Editing a nanobody against a complex I assembly factor

The surface this nanobody covers is a patch where a short helix, a few strands and their neighboring loops meet. It offers nonpolar side chains, exposed backbone and some acidic residues. It belongs to NADH dehydrogenase [ubiquinone] 1 alpha subcomplex assembly factor 3, from Pseudomonadota.

Target sequence: MDVSPFTAEGVYLIKGYGPGFIQVNQDRHDCSLIVGPGVLQTWALEPDAPLDRAALEPIVEMAPEMVLIGTGSAIRHLDPQVRQWLREVGIRVELVDTPNACRTYNFLVQEGRSFLAALVVLP

Starting nanobody: QVQLVESGGGLVQAGGSLRLSCAASRRTVKIVAMAWFRQAPGKEREFVAKIIWVNSGTTYGDSVKGRFTISRDKGKNTVYLQMDSLKPEDTAVYYCAASPRYYWGVGEEYFPYWGQGTQVTVSS

The predicted pose of the binder on its target:
């Protein structure tokens, strides 16, 4: 019996990660991902590509309240113009390396907050 | 702004099927999610199903899982609710709702746009 209002069928949890992959539930993915409660899709992004407006457009199309960006093996920063753009469209951003993003993701899913994770796969 | 128009309601016998449609017209607001809610006489409105527009991810209420299917027409701003194995307790006014933002939850508060509703009556 499930008494939590935030437990839903189709919840995606990150079960692992490593060079070249992210495991979501029972499936390994060899690509960068956009993932959240009820959302799992490929993030068409080369691991070293800049995190510019084009890279973030799929996230803005979803209009989450917050996006957690796993920037790969090390923390990367956004250009001020990109940060301003996200602020203007009402999206808060948190940037961490991908391993930390994966751990934080599972915690945030349990909190039931409206967010998406955009995870650059590790090289 | 968004205008939602439901159709396809009616009277059907228990065990039967019905398909609801909800057409969305919009000029300035992008739709990220659409949902169906229902309200039986004397009861609170309850969540039935939700679909995330861009990736067709779906969520269902416990009472309709396995019997109802939400889907969308990618070429149109239209969502459908296929209702199979209908029961008398499915009798309700069914409302289409839409949201311009992604939200984790399925509460009414996440959907600012609503249709007028369509009556579904399931007779025994």
């Amino acid at each position: 019996m499930d008494v939590s209002p935030f437990t839903a069928e189709g919840v995606y949890l990150i079960k692992g990660y490593g060079p070249g992959f992210i495991q979501v539930n029972q499936d390994r993915h060899d690509c960068s991902l956009i993932v959240g409660p009820g959302v799992l899709q490929t993030w068409a992004l080369e691991p070293d590509a800049p995190l510019d407006r084009a890279a973030l457009e799929p996230i803005v199309e979803m209009a989450p309240e917050m996006v957690l960006i796993g920037t790969g093996s090390a923390i990367r920063h956004l250009d001020p113009q990109v940060r301003q753009w996200l602020r203007e469209v009402g999206i808060r951003v948190e940037l961490v390396d991908t391993p930390n993003a994966c751990r934080t993701y599972n915690f945030l899913v349990q909190e039931g907050r409206s967010f998406l994770a955009a995870l650059v796969v590790l090289p | 702004q968004v205008q939602l128009v439901e159709s396809g309601g009616g009277l059907v016998q228990a065990g039967g099927s019905l398909r609801l449609s909800c057409a969305a017209s919009r000029r300035t607001v992008k739709i990220v999610a659409m949902a169906w809610f229902r309200q039986a006489p004397g009861k609170e409105r309850e969540f039935v199903a939700k679909i995330i527009w861009v990736n067709s991810g779906t969520t269902y209420g416990d009472s309709v899982k396995g019997r109802f299917t939400i889907s969308r027409d990618k070429g149109k701003n239209t969502v459908y609710l296929q209702m199979d194995s209908l029961k008398p307790e499915d009798t309700a006014v069914y409302y289409c709702a839409a949201s311009p933002r992604y939200y984790w939850g399925v509460g009414e508060e996440y959907f600012p746009y609503w249709g007028q509703g369509t009556q579904v009556t399931v007779s025994s």

Residues are numbered sequentially along each chain, without an antibody numbering scheme. All structures and outcomes here are computed, so every statement about binding is a prediction from a modelled interface, not a measurement.

At the start, the binder's first two binding loops, CDR1 and CDR2, gather Val32, Ile52 and Val54 around target Met62. The third, CDR3, meets the target with Arg101, Tyr102, Tyr103 and Trp104. Each candidate carries script-chosen swaps in the binder and is compared with the template, the best design up to that point.

The first candidate changes Lys30 to Asn, Val32 to Leu, Tyr102 to Ala and Trp104 to Glu, and it scores below the template. Lys30 normally forms a salt bridge with target Glu61, while Tyr102 lies against target Pro37, Val39, Met62, Pro64, Phe115 and Leu116. With that charge and two aromatic side chains gone, the model cannot place the binder reliably.

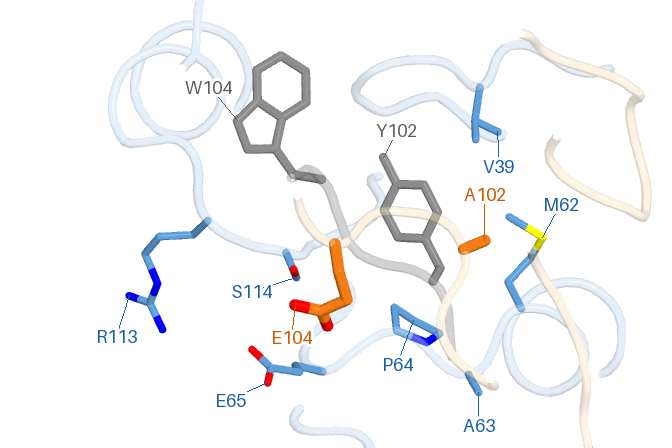
Tyr102 to Ala and Trp104 to Glu, overlaid on the template's pose near target Met62, Pro64 and Ser114, with old side chains gray, new ones orange and target residues blue. Only one of the repeated predictions is pictured each time, with dashes for its possible hydrogen bonds; the text follows the consensus of the predictions, so the two can differ.

Swapping Val54 to Pro, Asn55 to Ala, Gly57 to Trp and Tyr102 to Ser is predicted to be very damaging. No dependable bound structure emerges. A small, polar serine is probably a poor match for the tyrosine's nonpolar surroundings, though proline could also distort CDR2 beside target Met62.

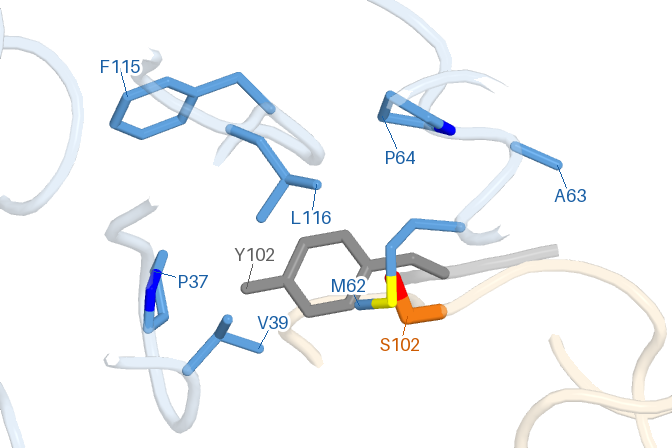
Tyr102 to Ser, overlaid on the template's pose among target Val39, Met62 and Phe115.

With Val32 to Ile, Val54 to Ser, Arg101 to His and Tyr102 to Asn, the candidate comes out far behind. In the template, Arg101 hydrogen bonds to the backbone of target Ala63, Pro64 and Gly90. Histidine may lack the reach for this, but the new position is too uncertain to tell.

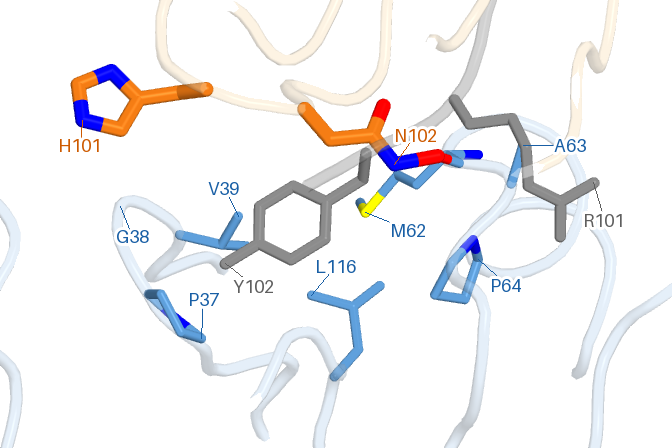
Tyr102 to Asn and Arg101 to His near target Met62, Ala63 and Pro64.

Next come Lys30 to Arg, Ile52 to Val and Tyr102 to Met, which leave the nanobody much less likely to bind, by the model. Its placement is unresolved even though position 30 stays positive and both other replacements are nonpolar. A flexible methionine perhaps cannot stand in for a flat ring.

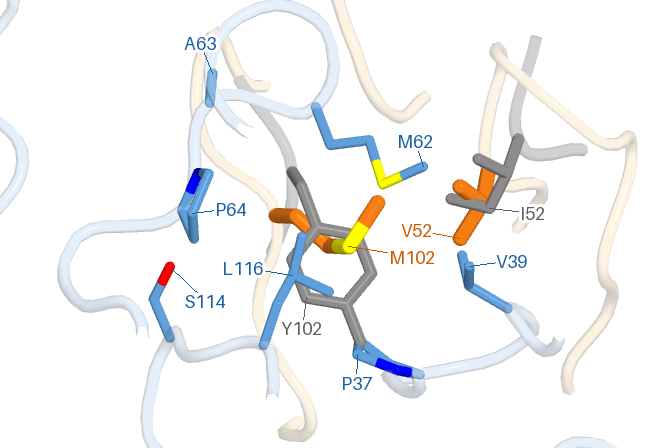
Tyr102 to Met and Ile52 to Val near target Val39, Met62 and Leu116.

When Ser99 to Ala is paired with Tyr103 to Ser, the modelled interface improves, and this becomes the template. Position 99 has no lasting target contact either way. Tyr103 rests on target Glu65, whereas serine only grazes target Ser114, and binder Ile52 loses its packing on target Met62. These contacts do not explain the gain.

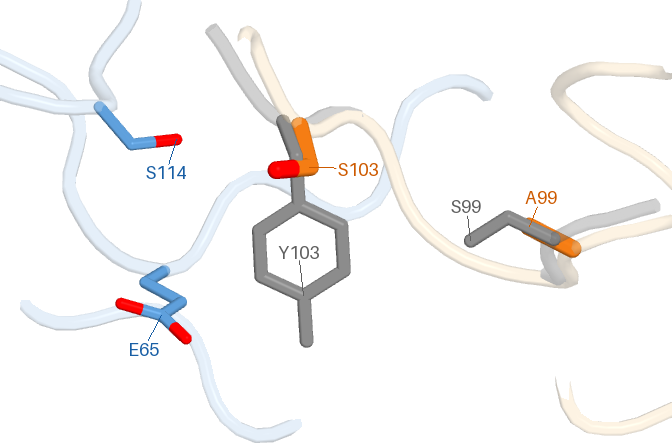
Tyr103 to Ser and Ser99 to Ala, with target Glu65 and Ser114.

A candidate carrying Thr58 to His and Tyr102 to Arg scores far below the new template and has no trustworthy pose. Thr58 only brushes target Glu9, so suspicion falls on position 102, where arginine would bring a charge among nonpolar side chains.

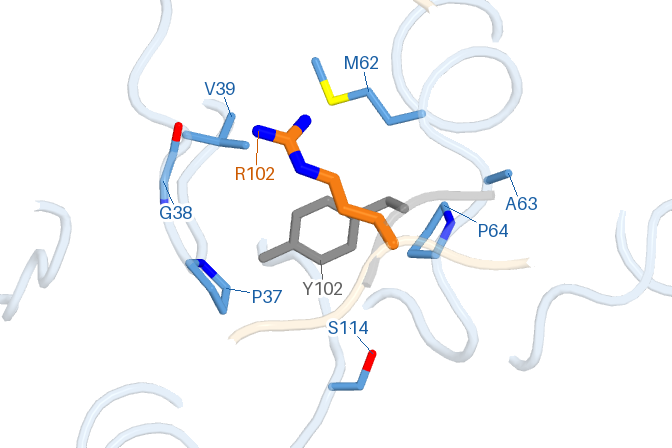
Tyr102 to Arg near target Val39, Met62 and Pro64.

Together, Lys30 to Arg, Val54 to Ala, Asn55 to Tyr and Gly57 to Thr are predicted to be advantageous, and all are kept. Asn55's hydrogen bond to the backbone of target Gly38 passes to Thr57, while Tyr55 spreads over target Val39, Gln41 and Met62. Arg30 touches target Ala63 as well as Glu61. Ala54 largely withdraws from target Met62, but binder Ile52 packs there again. The broader CDR2 footprint plausibly helps, although no swap is tested alone.

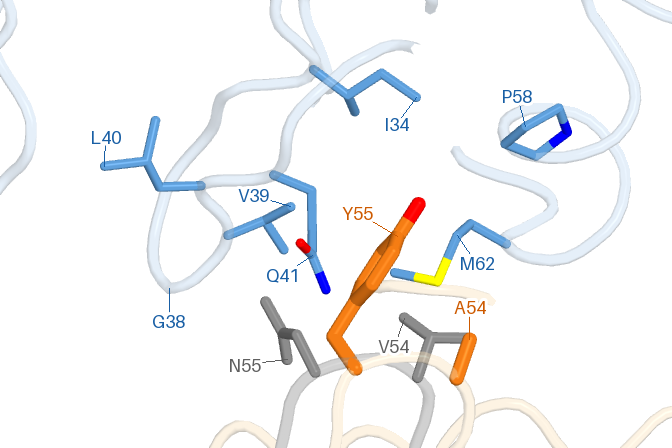
Asn55 to Tyr and Val54 to Ala near target Val39, Gln41 and Met62.

With Arg30 to Phe, Tyr55 to Trp, Arg101 to Ser and Ser103 to Pro, the modelled interface deteriorates sharply, leaving no clear binding position. Serine is probably too short for Arg101's backbone bonds, which by now extend to target Val89. The larger ring at 55 and the rigid proline may also contribute.

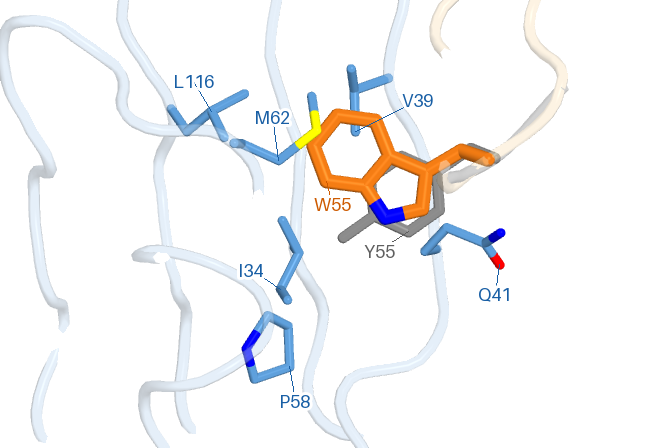
Tyr55 to Trp, overlaid on the template's pose near target Val39, Gln41 and Pro58.

Changing Arg30 to Lys, Pro100 to Asn and Val106 to Leu puts the candidate far behind in the prediction. In the template, Pro100 skims target Ala63 and Val106 leans on target Phe6; the new contacts cannot be read reliably. Lysine sits against target Glu61 in earlier designs, so a disturbed CDR3, missing its stiffening proline, seems the likelier cause.

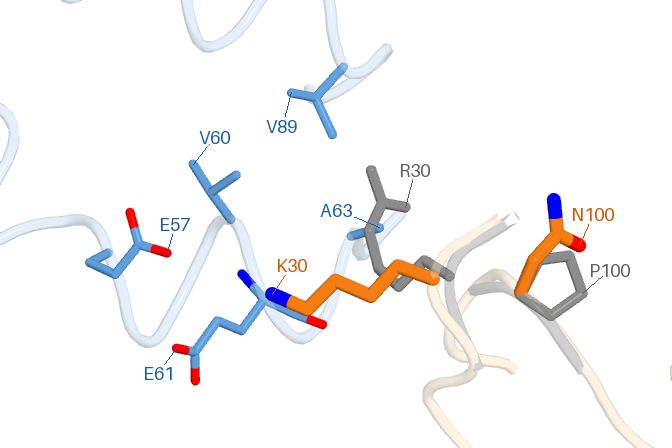
Arg30 to Lys and Pro100 to Asn, overlaid on the template's pose near target Glu61 and Ala63.

The pairing of Ile52 to Leu and Gly105 to His scores above the template and replaces it. Leu52 meets target Met62 more lightly than isoleucine does. His105 keeps glycine's faint contact with target Ser114 and also brushes target Asp2, Pro5 and Gly112, while binder Lys65 loses its salt bridge to target Glu9. None of this clearly accounts for the improvement.

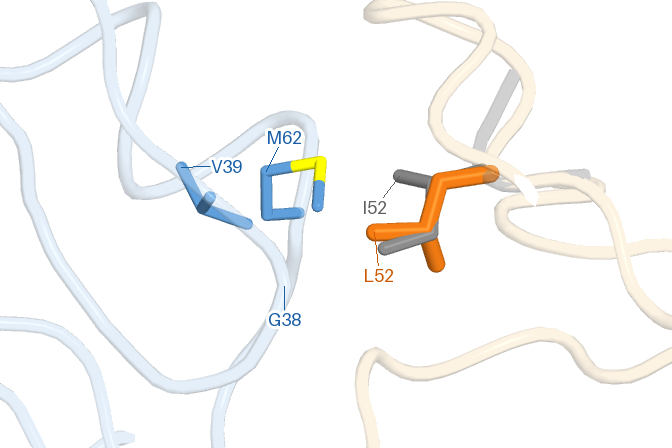
Ile52 to Leu beside target Gly38, Val39 and Met62.

Leu52 to Lys, Thr57 to Ser, Thr58 to Val and Gly107 to Lys make binding far less likely, by the model, which settles on no convincing complex. Lys52 would put a charge near target Val39 and Met62, and Ser57 lacks the methyl group that may help threonine sit against target Gly38.

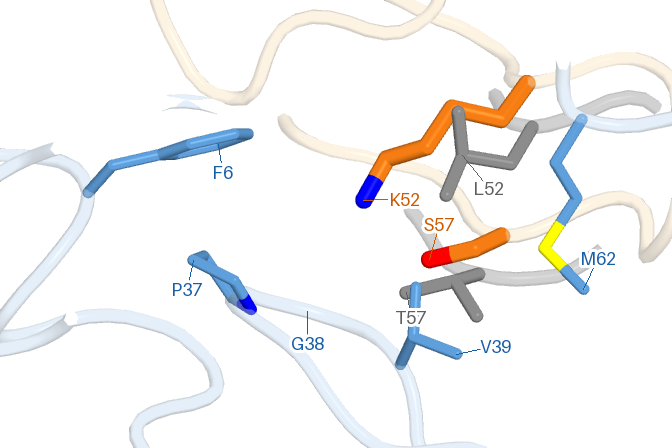
Leu52 to Lys and Thr57 to Ser near target Gly38, Val39 and Met62.

Combining Tyr102 to Val with Ser103 to Leu is predicted to be highly damaging. Ser103 has little target contact to lose, whereas valine probably cannot span the surface that tyrosine covers between target Val39, Pro64 and Phe115. There is no reliable pose to confirm this.

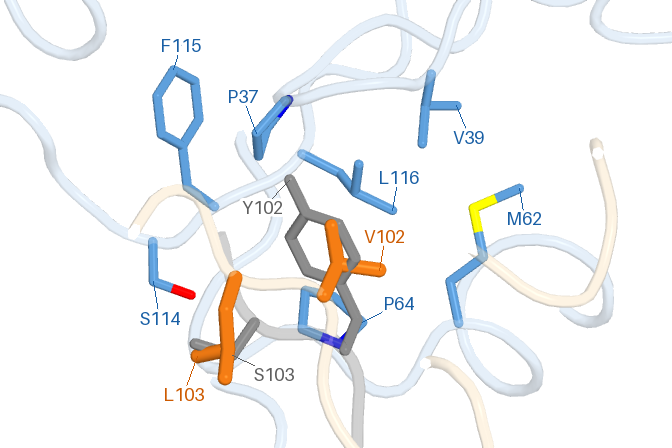
Tyr102 to Val and Ser103 to Leu near target Pro64, Ser114 and Phe115.

Another candidate takes Leu52 to Val, Arg101 to Phe, Trp104 to Tyr and Tyr110 to His, and scores far below the template. Its placement is uncertain. Phenylalanine cannot donate arginine's side-chain hydrogen bonds, and tyrosine may cover less of target Pro5, Pro37 and Ser114 than Trp104 does.

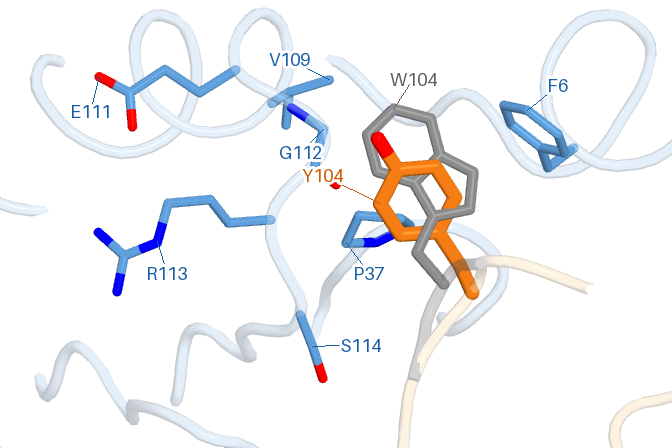
Trp104 to Tyr near target Phe6, Pro37 and Ser114.

With Ala33 to Ser, Ser56 to Gly and Glu108 to Ala, the candidate comes out ahead in the prediction and becomes the template. None of these positions holds a steady target contact before or after. Elsewhere, binder Ala54 now meets target Glu61 and binder Tyr55 hydrogen bonds to the backbone of target Pro58, while binder Thr57 loses its bond and packing with target Gly38. The benefit looks indirect, perhaps a resettling of the loops.

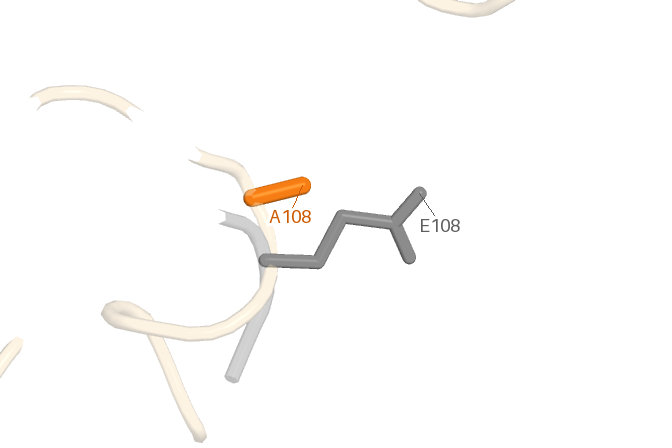
Glu108 to Ala, with no target residue near enough to draw.

After Val32 to Met and Arg101 to Tyr, the modelled interface deteriorates badly, with no well-defined arrangement. Methionine could crowd the place where Val32 meets target Met62, and tyrosine's single hydroxyl is unlikely to reproduce arginine's network of bonds to the target backbone.

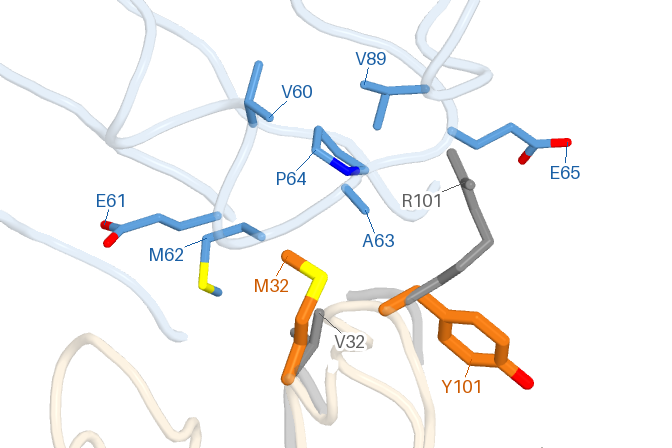
Arg101 to Tyr and Val32 to Met, overlaid on the template's pose near target Met62, Ala63 and Val89.

Swapping Tyr55 to Leu, Thr57 to Val, Thr59 to Leu and Val106 to Glu leaves the candidate far behind. The binder shifts. Leu55 still touches target Val39 and Gln41 but loses target Met62 and the bond to Pro58, and binder positions 59 and 106 both leave target Phe6. Binder Leu52 and Ala54 also lose their packing on the target helix. New contacts, including binder Val57 and Trp104 on target Gly38, apparently do not compensate.

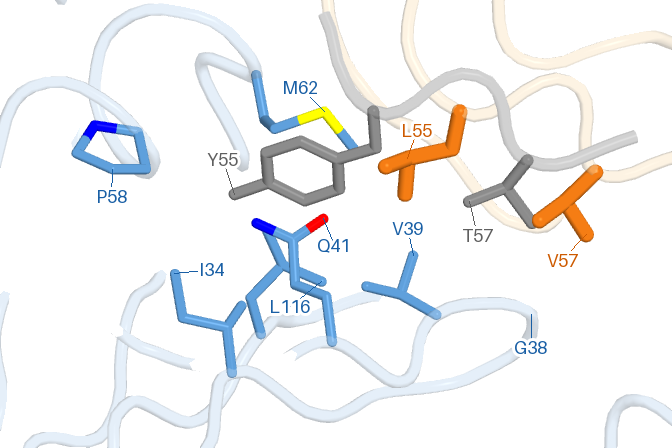
Tyr55 to Leu and Thr57 to Val near target Gly38, Gln41, Pro58 and Met62.

Arg101 to Asp, Tyr102 to Leu, Trp104 to Phe and Ala108 to Asn are predicted to be severely damaging. The model finds no credible placement. Aspartate would face the target's backbone oxygens with a negative charge, and the smaller side chains at 102 and 104 probably leave nonpolar surface uncovered.

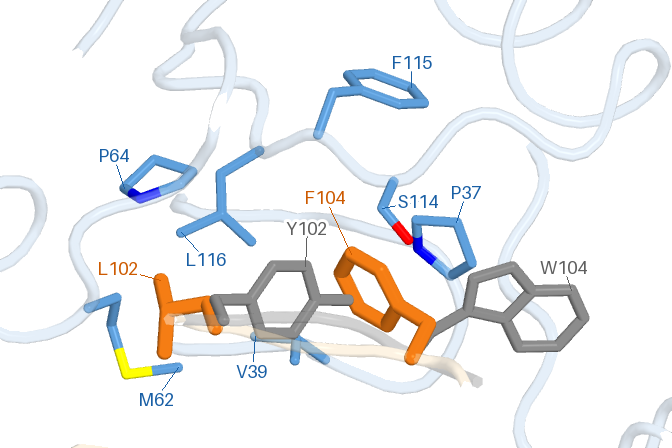
Tyr102 to Leu and Trp104 to Phe, overlaid on the template's pose near target Pro37, Met62 and Phe115.

The best design overall is the candidate that adds Ala33 to Ser, Ser56 to Gly and Glu108 to Ala. It inherits Arg30, Leu52, Ala54, Tyr55, Thr57, Ala99, Ser103 and His105 from earlier swaps. It scores far above the starting nanobody, and its interface is predicted with confidence.

Final nanobody: QVQLVESGGGLVQAGGSLRLSCAASRRTVRIVSMAWFRQAPGKEREFVAKILWAYGTTTYGDSVKGRFTISRDKGKNTVYLQMDSLKPEDTAVYYCAAAPRYSWHVGAEYFPYWGQGTQVTVSS

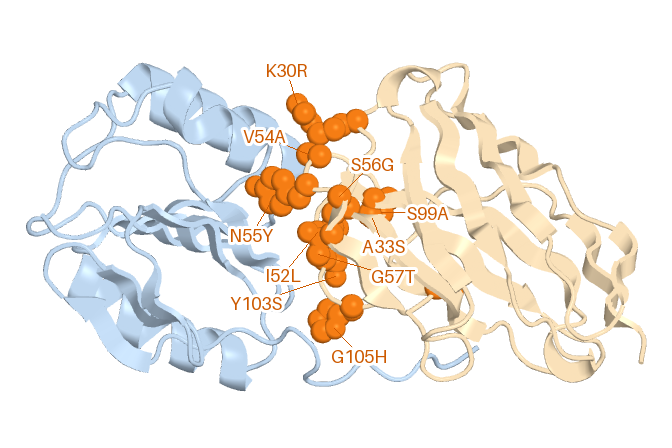
The final complex, with the target pale blue, the binder pale orange and side chains that differ from the start as orange spheres.

Against this target, the predictions favor a CDR3 built on Arg101, Tyr102 and Trp104. Arginine supplies a long hydrogen bond donor for the backbone of target Ala63, Pro64, Val89 and Gly90. Tyrosine lays a ring among target Val39, Met62, Pro64, Phe115 and Leu116, and bonds backbone to backbone with that methionine. Tryptophan covers target Phe6, Val11, Pro37 and Ser114. Every candidate that replaces any of them falls behind, though always alongside other swaps, and no other aromatic is tried at 102.

Around this core, the model favors modest nonpolar side chains at binder positions 32 and 52 against target Met62, and a tyrosine at 55 that can both pack and hydrogen bond. Binder Arg30, Ala54 and Thr59 add contacts with target Val60, Glu61 and Phe6, respectively. The predictions argue against shrinking the aromatics at 55, 102 and 104, giving up the arginine at 101 or putting charges at 52 and 102, and they suggest caution with binder Pro100, which may hold CDR3 in shape.